Designing an antibody Fv against a VOC domain-containing protein

An aspartate in a loop near the N terminus of the target, a VOC domain-containing protein, is met by several heavy-chain side chains of the starting antibody. Every structure and outcome here reflects a computer model's view of the interface, and none is a laboratory measurement.

Target: MKRLWTIIGVDDVATSFRWYQTLLGLPPSQPAHDDFGQILDGDGTVLLCLHAWGEHDHPSLHSPAHATPGNGLLLFFRIDDFDAALERARTLVPVLDAEPGINPNTGTAEFALSDPDGYRVMISAQ

Starting Fv: VH: EVQLVESGGGLVQPGGSLRLSCAASGYSISSHPIHWVRQAPGKGLEWVGYNYAGSGETNYNEKFKGRFTISSDKSKNTAYLQMNSLRAEDTAVYYCSRGGTVGKLDYWGQGTLVTVSS VL: DIQMTQSPSSLSASVGDRVTITCRASQAIDRLLAWYQQKPGKAPKLLIYSTYYLHTGVPSRFSGSGSGTDFTLTISSLQPEDFATYYCQESKDYPWTFGQGTKVEIK

Computed backbone of the complex, before any changes:
């Protein structure tokens, strides 16, 4: 069995932690550390890791540079409560990056928004 | 706790030079750029430039290029603004600020006053 | 260079009023706009980034909206501590530029 741990650099771990918990409908909790947090699904699966920028063993997490981070990255969550996630997303942002629509290639509904650090996030129905 | 503290302001004659310091604590200046922003008395905010200590990259508002130099010392967690050929219109409070993602300036020092007068 | 124009330059309002400040960019800046509050003798404080995200610790009576070239800061119910000057700032292109400021005075 193989597992993926996606780690993104963020300006404020606590802020991003709450943002993703709200978006994904997860129980409120605190990140394990001030500089690192894991977003866990109900079964303990790691959905995303959040790491503060800084000098450490991961050079790709040292600093955001000047550009919006995540060029070439799309965080795509497929979830089982799409309509509820849409309502939660509207509490996080006043305007979505993409309003809900059916992807003609998959037949599933999807919408998109930007997180506090500018990472593009897409939510899809299963 | 992220803190930035400017120092080195004072009275200087036209044509003179001054070096300002921005001492950072609560984070490493290698992780976020340091921006310099100034405010003349009774006026608005004006961006001066930045230094990113991780790569040494700098960028300047063109109106200051050639007179101002922004640098850093990672071992002291400190950024510097060297100002040369000072003019009366350079009189301002100079702030340093931490640059975050999406171009936000999320933490600011208290500012240091530079007065250029005969 | 991008020019940022704020309006009004100043306003007077009573505690409890809804206050709206606008900022217009000379060209599209997407959502790359921040709002700062500055009280006399103090450094600016970040209120809002990316048009609508509240910085940590900022009261929920502050909100931001807009896109492209036209942006708005709203204070839903003005409080005595909100007496300050407000600045917008674009981060689309260097040099980064600020609006000229809006002074909010309490009647």
């Amino acid at each position: 069995m193989k597992r993926l741990w996606t780690i993104i650099g963020v300006d404020d771990v606590a802020t991003s932690f709450r943002w993703y918990q709200t978006l994904l409908g997860l129980p409120p909790s605190q990140p394990a550390h001030d500089d690192f947090g894991q977003i866990l699904d109900g079964d303990g699966t790691v959905l995303l890791c959040l790491h503060a920028w800084g000098e450490h063993d991961h050079p790709s997490l040292h600093s955001p540079a000047h550009a919006t981070p995540g060029n070439g990255l799309l965080l795509f969550f497929r979830i089982d409560d799409f309509d509820a996630a849409l309502e939660r997303a509207r509490t996080l942002v006043p305007v979505l990056d993409a309003e809900p629509g059916i992807n003609p290639n998959t037949g599933t509904a999807e919408f998109a928004l930007s997180d506090p650090d500018g990472y593009r996030v897409m939510i899809s129905a299963q | 706790e992220v803190q930035l503290v400017e120092s080195g302001g004072g009275l200087v004659q036209p044509g003179g030079s001054l070096r300002l310091s921005c001492a950072a604590s609560g984070y490493s200046i290698s992780s976020h750029p340091i921006h310099w922003v100034r405010q003349a008395p009774g006026k608005g905010l004006e961006w001066v430039g930045y230094n990113y200590a991780g790569s040494g990259e700098t960028n300047y508002n063109e109106k200051f290029k050639g007179r101002f130099t922004i640098s850093s010392d990672k071992s002291k967690n400190t950024a510097y603004l060297q100002m040369n050929s000072l003019r009366a219109e350079d009189t301002a409070v100079y702030y340093c600020s931490r640059g975050g993602t999406v171009g936000k300036l999320d933490y600011w020092g208290q500012g240091t006053l530079v007065t250029v007068s005969s | 260079d991008i020019q940022m124009t704020q309006s009004p330059s100043s306003l007077s309002a009573s505690v409890g009023d809804r206050v709206t400040i606008t900022c217009r960019a000379s060209q599209a800046i997407d959502r790359l706009l921040a709002w700062y509050q500055q009280k006399p003798g103090k450094a600016p404080k970040l209120l809002i980034y990316s048009t609508y995200y509240l910085h940590t610790g900022v009261p929920s009576r502050f909100s931001g909206s807009g896109s492209g070239t036209d942006f708005t800061l709203t204070i839903s119910s003005l409080q005595p501590e909100d007496f300050a000057t407000y600045y917008c700032q674009e981060s689309k292109d260097y040099p980064w530029t600020f609006g000229q400021g809006t002074k909010v005075e309490i009647k």

Antibody residues carry HC for the heavy chain or LC for the light chain, and residues with no prefix belong to the target. Numbering is sequential along each chain. Each candidate is compared with the parent sequence, the best design up to that point.

1. The first candidate changes HC arginine 98 to tyrosine in CDR-H3, where the arginine only grazes Asp11. Once this change is made, the binder is predicted to grip the target more loosely than the parent sequence does. The tyrosine finds no lasting partner, and although new contacts form elsewhere, HC Lys104 stops packing against Asp11. Removing a positive charge near this aspartate may be the cost.

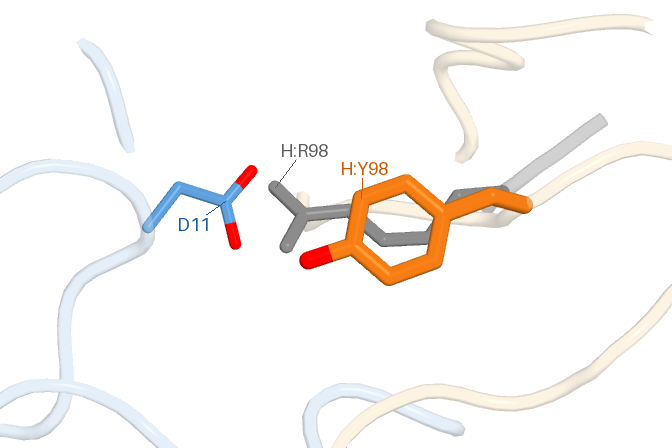
HC arginine 98 to tyrosine is shown near Asp11, with the old side chain gray, the new one orange and the target's residues blue. These views use one predicted model apiece and draw its polar contacts as dashes; the discussion ignores those that don't recur across predictions.

2. HC glycine 100 to valine alters another CDR-H3 residue at the fringe of Asp11. This change, when placed in the parent sequence, shifts predicted binding unfavorably. The model cannot settle on a reliable complex. The loop may need glycine's small size or its backbone freedom.

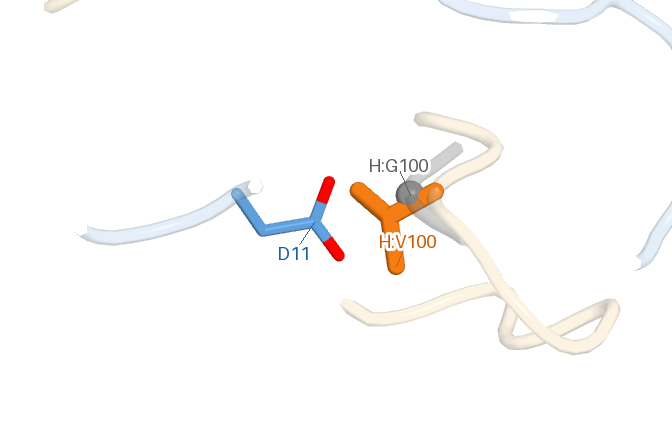
HC glycine 100 to valine is shown near Asp11.

3. HC histidine 32 to arginine replaces a CDR-H1 residue that hydrogen bonds to Asp11 and rests against Trp53. All told, the variant is predicted to bind more strongly. The arginine forms a salt bridge with Asp11, hydrogen bonds to its backbone and packs against Pro64. A long, dependably charged side chain probably suits the carboxylate better than histidine, which is mostly neutral. The change is carried forward.

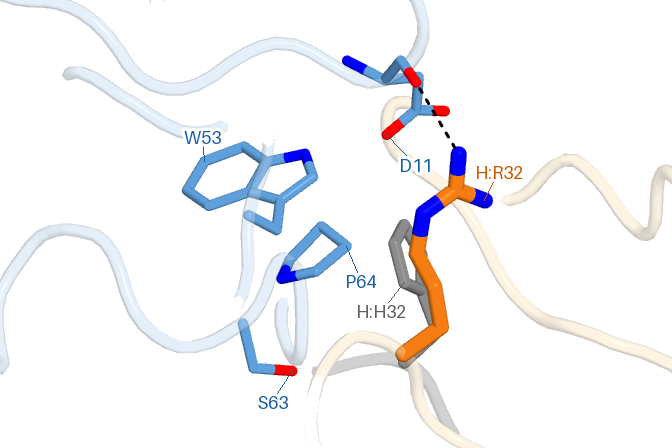
HC histidine 32 to arginine is shown with Asp11, Trp53, Ser63 and Pro64.

4. LC arginine 31 to glutamate reverses the charge of a CDR-L1 residue that forms a salt bridge with Asp97. With this change, the modelled grip is looser than that of the parent sequence. The glutamate makes no steady contact, and HC Arg32 loses its hydrogen bond to the Asp11 backbone. Replacing an attractive charge pair with two acids is the likely cause.

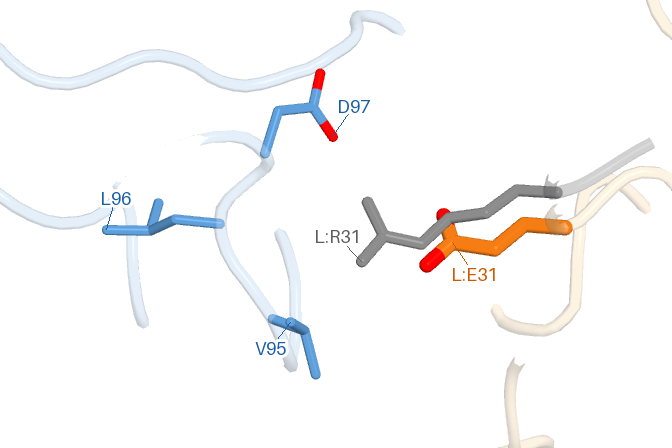
LC arginine 31 to glutamate is shown with Val95, Leu96 and Asp97.

5. This candidate combines HC glycine 100 to tyrosine with HC threonine 101 to serine. The glycine lightly brushes Asp11 and Pro64, while the threonine hydrogen bonds to Asp11 and Asp117 and nestles against Trp53, Pro64 and Pro69. Placed in the parent sequence, the pair shifts computed binding sharply for the worse. No dependable binding geometry emerges. A bulky ring may distort the loop, and serine lacks threonine's methyl group for packing, but the two effects cannot be separated.

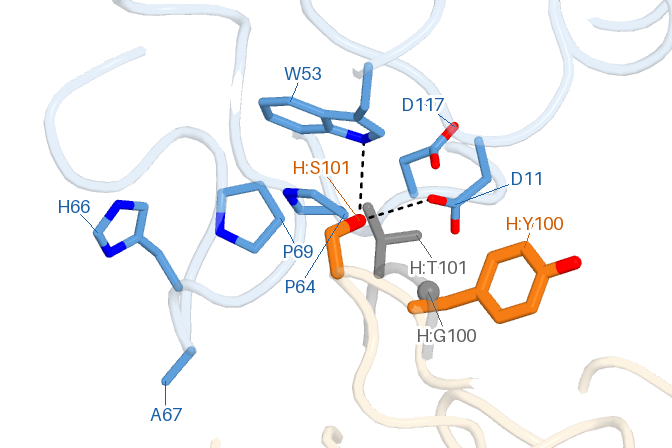
HC glycine 100 to tyrosine and HC threonine 101 to serine are shown with Asp11, Trp53, Pro64, Pro69 and Asp117.

6. HC tyrosine 52 to proline accompanies LC tyrosine 53 to threonine. The HC tyrosine, in CDR-H2, lies against His62 and Ser63. The LC tyrosine, in CDR-L2, hydrogen bonds to Trp19 and the Ser114 backbone and packs on Val93, Asp115 and Pro116. Overall, the variant is expected to bind more weakly. Neither replacement keeps a steady contact, and LC Tyr49 leaves Pro116. Both new side chains are probably too short, and either change could account for the loss.

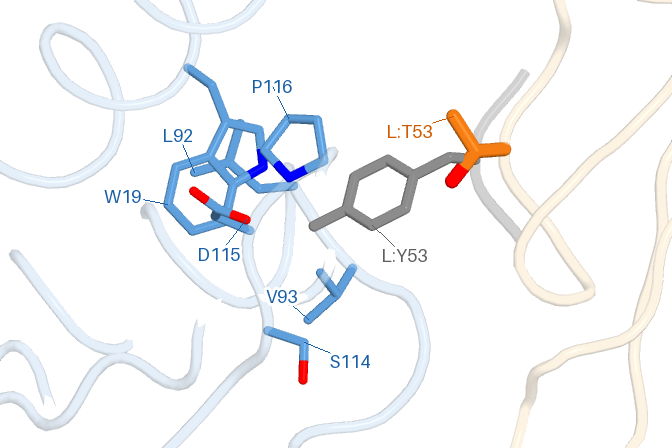
LC tyrosine 53 to threonine is shown with Trp19, Val93, Ser114, Asp115 and Pro116.

7. HC arginine 32 to glutamine is paired with HC tyrosine 52 to phenylalanine. The arginine holds Asp11 by a salt bridge, and the tyrosine packs against His62 and Ser63. Once both changes are made, the binder is predicted to grip far more loosely than the parent sequence does. Its placement on the target becomes uncertain. Losing the charge beside Asp11 is a plausible cause, though the missing tyrosine hydroxyl may contribute.

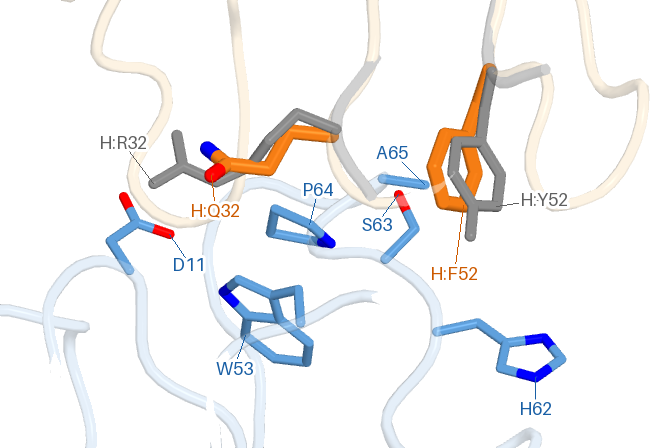
HC arginine 32 to glutamine and HC tyrosine 52 to phenylalanine are laid onto the parent's pose near Asp11, His62 and Ser63.

8. HC serine 55 to tyrosine, in CDR-H2, comes with LC threonine 51 to alanine, in CDR-L2. Neither original residue touches the target consistently. Together, the changes shift predicted binding favorably. The tyrosine reaches His62, while the alanine stays out of contact. Packing between the two rings could explain the gain, although neither change is tested alone. Both are kept.

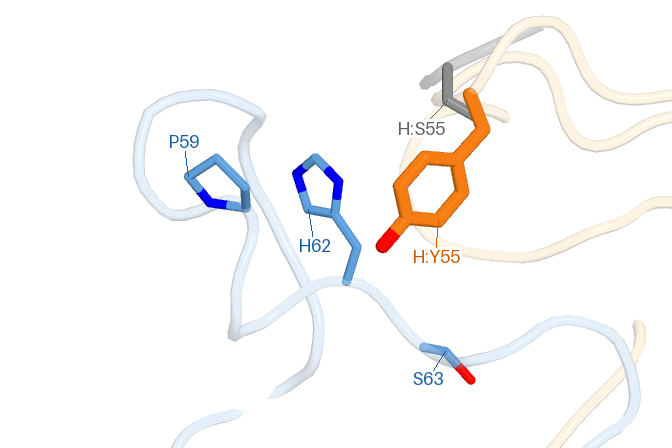
HC serine 55 to tyrosine is shown with Pro59, His62 and Ser63.

9. HC valine 102 to threonine alters a CDR-H3 residue that now only skims Thr68, Pro116, Asp117 and Gly118. On balance, the variant binds more strongly in the model. The threonine packs against Asp117, and its backbone hydrogen bonds to that of Ala67. Threonine is close to valine in shape, and its hydroxyl probably suits these polar surroundings better than a methyl group. This candidate becomes the parent sequence.

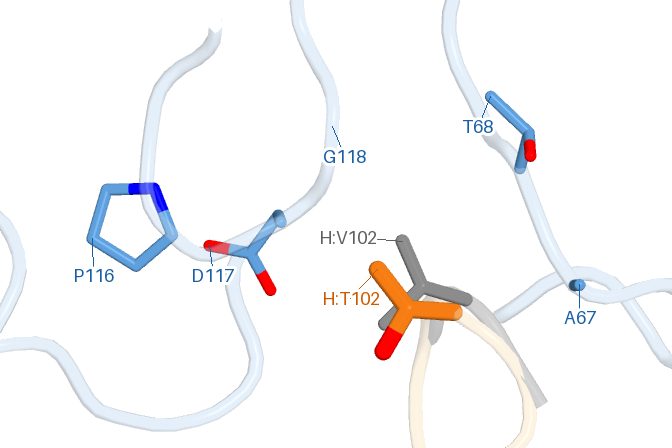
HC valine 102 to threonine is shown with Ala67, Thr68, Pro116, Asp117 and Gly118.

10. HC tyrosine 52 to leucine is combined with LC tyrosine 94 to leucine, in CDR-L3. The HC tyrosine packs on Ser63 and Ala65 and hydrogen bonds to the Ser63 backbone, and the LC tyrosine hydrogen bonds to the Ala65 backbone. With both changes made, the predicted grip is tighter than that of the parent sequence. HC Leu52 retains the packing, and LC Leu94 meets His66. HC Tyr50 also gains packing and a hydrogen bond with His66, while framework HC Lys74 forms a salt bridge with Glu55. The smaller side chains may let this target loop settle differently. The pair is carried forward, with the credit shared.

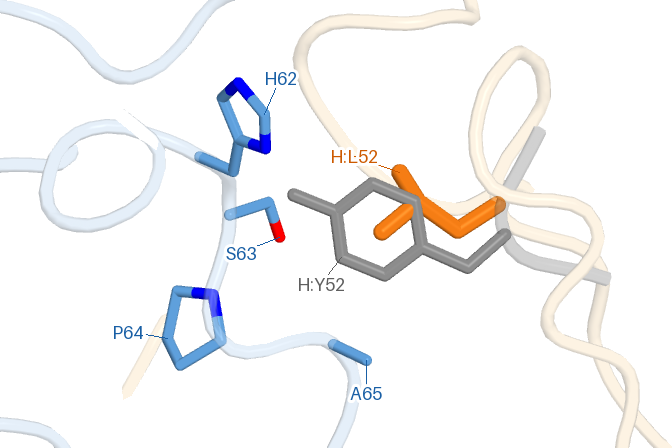
HC tyrosine 52 to leucine is shown with His62, Ser63, Pro64 and Ala65.

11. HC arginine 32 to tyrosine replaces the residue that engages both the carboxylate and the backbone of Asp11. In the parent sequence, this change causes a large unfavorable shift in predicted binding. The tyrosine packs against Trp53 and Pro64 but no longer holds Asp11, and acidic HC Asp106 now lies close to that aspartate. Ring packing apparently cannot make up for the lost polar interactions.

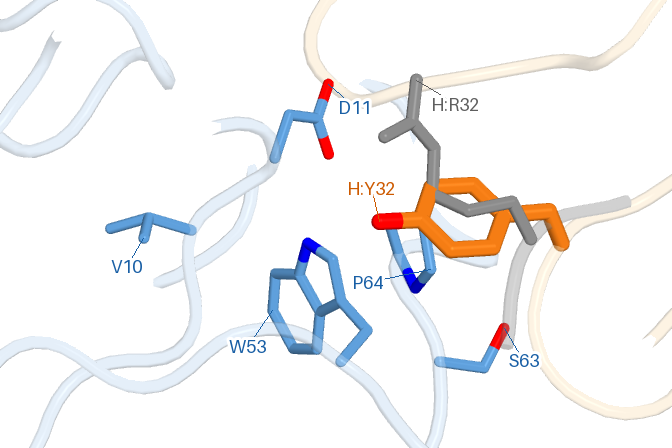
HC arginine 32 to tyrosine is shown with Asp11, Trp53, Ser63 and Pro64.

12. HC glycine 100 to proline alters a residue that now makes only glancing contact with Asp11 and Ala65. All told, the variant is expected to bind far more weakly. The model again yields no trustworthy arrangement. Valine, tyrosine and proline all add bulk and restrict the backbone, so glycine may be what lets neighboring HC Thr101 reach its partners.

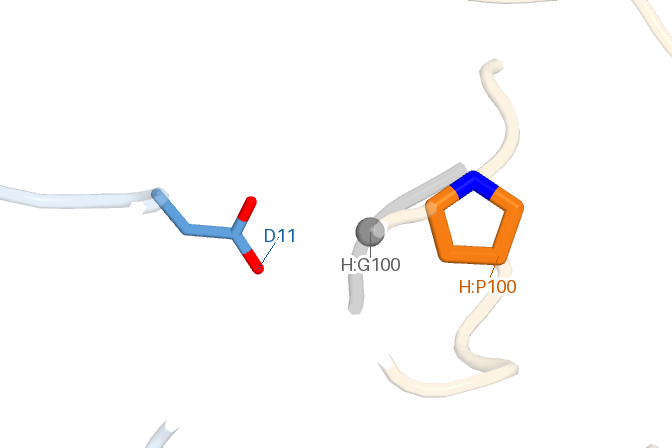
HC glycine 100 to proline is shown near Asp11.

13. LC tyrosine 52 to arginine accompanies LC leucine 94 to aspartate. The tyrosine, in CDR-L2, covers Val93, Pro94 and Val95, and the leucine rests on His66. Once these changes are made, the modelled grip is much looser than that of the parent sequence. The arginine touches only Pro94, the aspartate has no steady partner, and packing at Asp11, Pro116 and Asp117 also diminishes. Charged groups probably substitute poorly for nonpolar packing, though the share of each change is unknown.

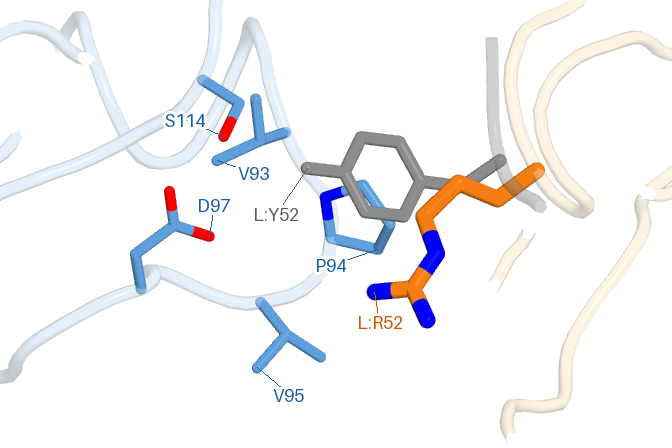
LC tyrosine 52 to arginine is shown with Val93, Pro94, Val95 and Asp97.

14. HC leucine 52 to phenylalanine comes with LC serine 50 to alanine. The leucine packs on Ser63 and Ala65, and the serine, in CDR-L2, just reaches Pro116. Placed in the parent sequence, the pair shifts computed binding unfavorably. The phenylalanine keeps leucine's partners, and the alanine has no steady contact. LC Tyr52 loses Val95, LC Tyr53 loses Val93, and HC Asp106 approaches Asp11. These contacts do not reveal which change is responsible.

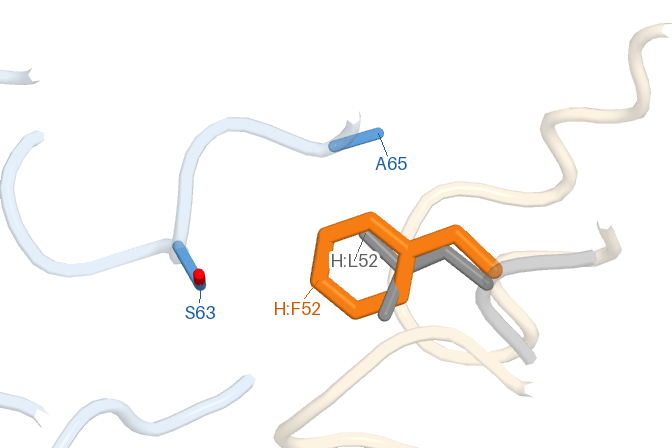
HC leucine 52 to phenylalanine is shown with Ser63 and Ala65.

Candidate 10 is the best design overall, with a confidently modelled interface and predicted binding far better than at the start. It carries HC Arg32, HC Leu52, HC Tyr55, HC Thr102, LC Ala51 and LC Leu94.

Final Fv: VH: EVQLVESGGGLVQPGGSLRLSCAASGYSISSRPIHWVRQAPGKGLEWVGYNLAGYGETNYNEKFKGRFTISSDKSKNTAYLQMNSLRAEDTAVYYCSRGGTTGKLDYWGQGTLVTVSS VL: DIQMTQSPSSLSASVGDRVTITCRASQAIDRLLAWYQQKPGKAPKLLIYSAYYLHTGVPSRFSGSGSGTDFTLTISSLQPEDFATYYCQESKDLPWTFGQGTKVEIK

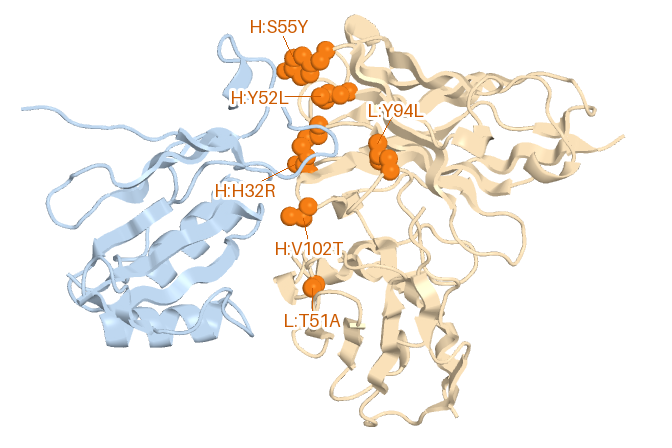
The final complex is shown with the target pale blue, the binder pale orange and the side chains that differ from the start as orange spheres.

The predictions favor positive charge opposite the target's acids: HC Arg32 and HC Lys104 at Asp11, LC Arg31 at Asp97, and HC Lys74 at Glu55. In CDR-H3, they favor HC Gly100 followed by small hydroxyl-bearing side chains, with HC Thr101 linking Asp11 and Asp117 and HC Thr102 resting on Asp117.

Elsewhere, the preferred designs rely largely on packing. LC Tyr52 and LC Tyr53 cover the patch around Val93, with the latter also hydrogen bonding to Trp19. HC Tyr50, HC Leu52, HC Tyr55 and LC Leu94 line the loop from His62 to His66, although much of the support for these choices comes from paired changes. The predictions argue against replacing HC Gly100, removing the arginines near Asp11, placing an acid opposite Asp97, or trading the packing residues for much shorter or charged ones.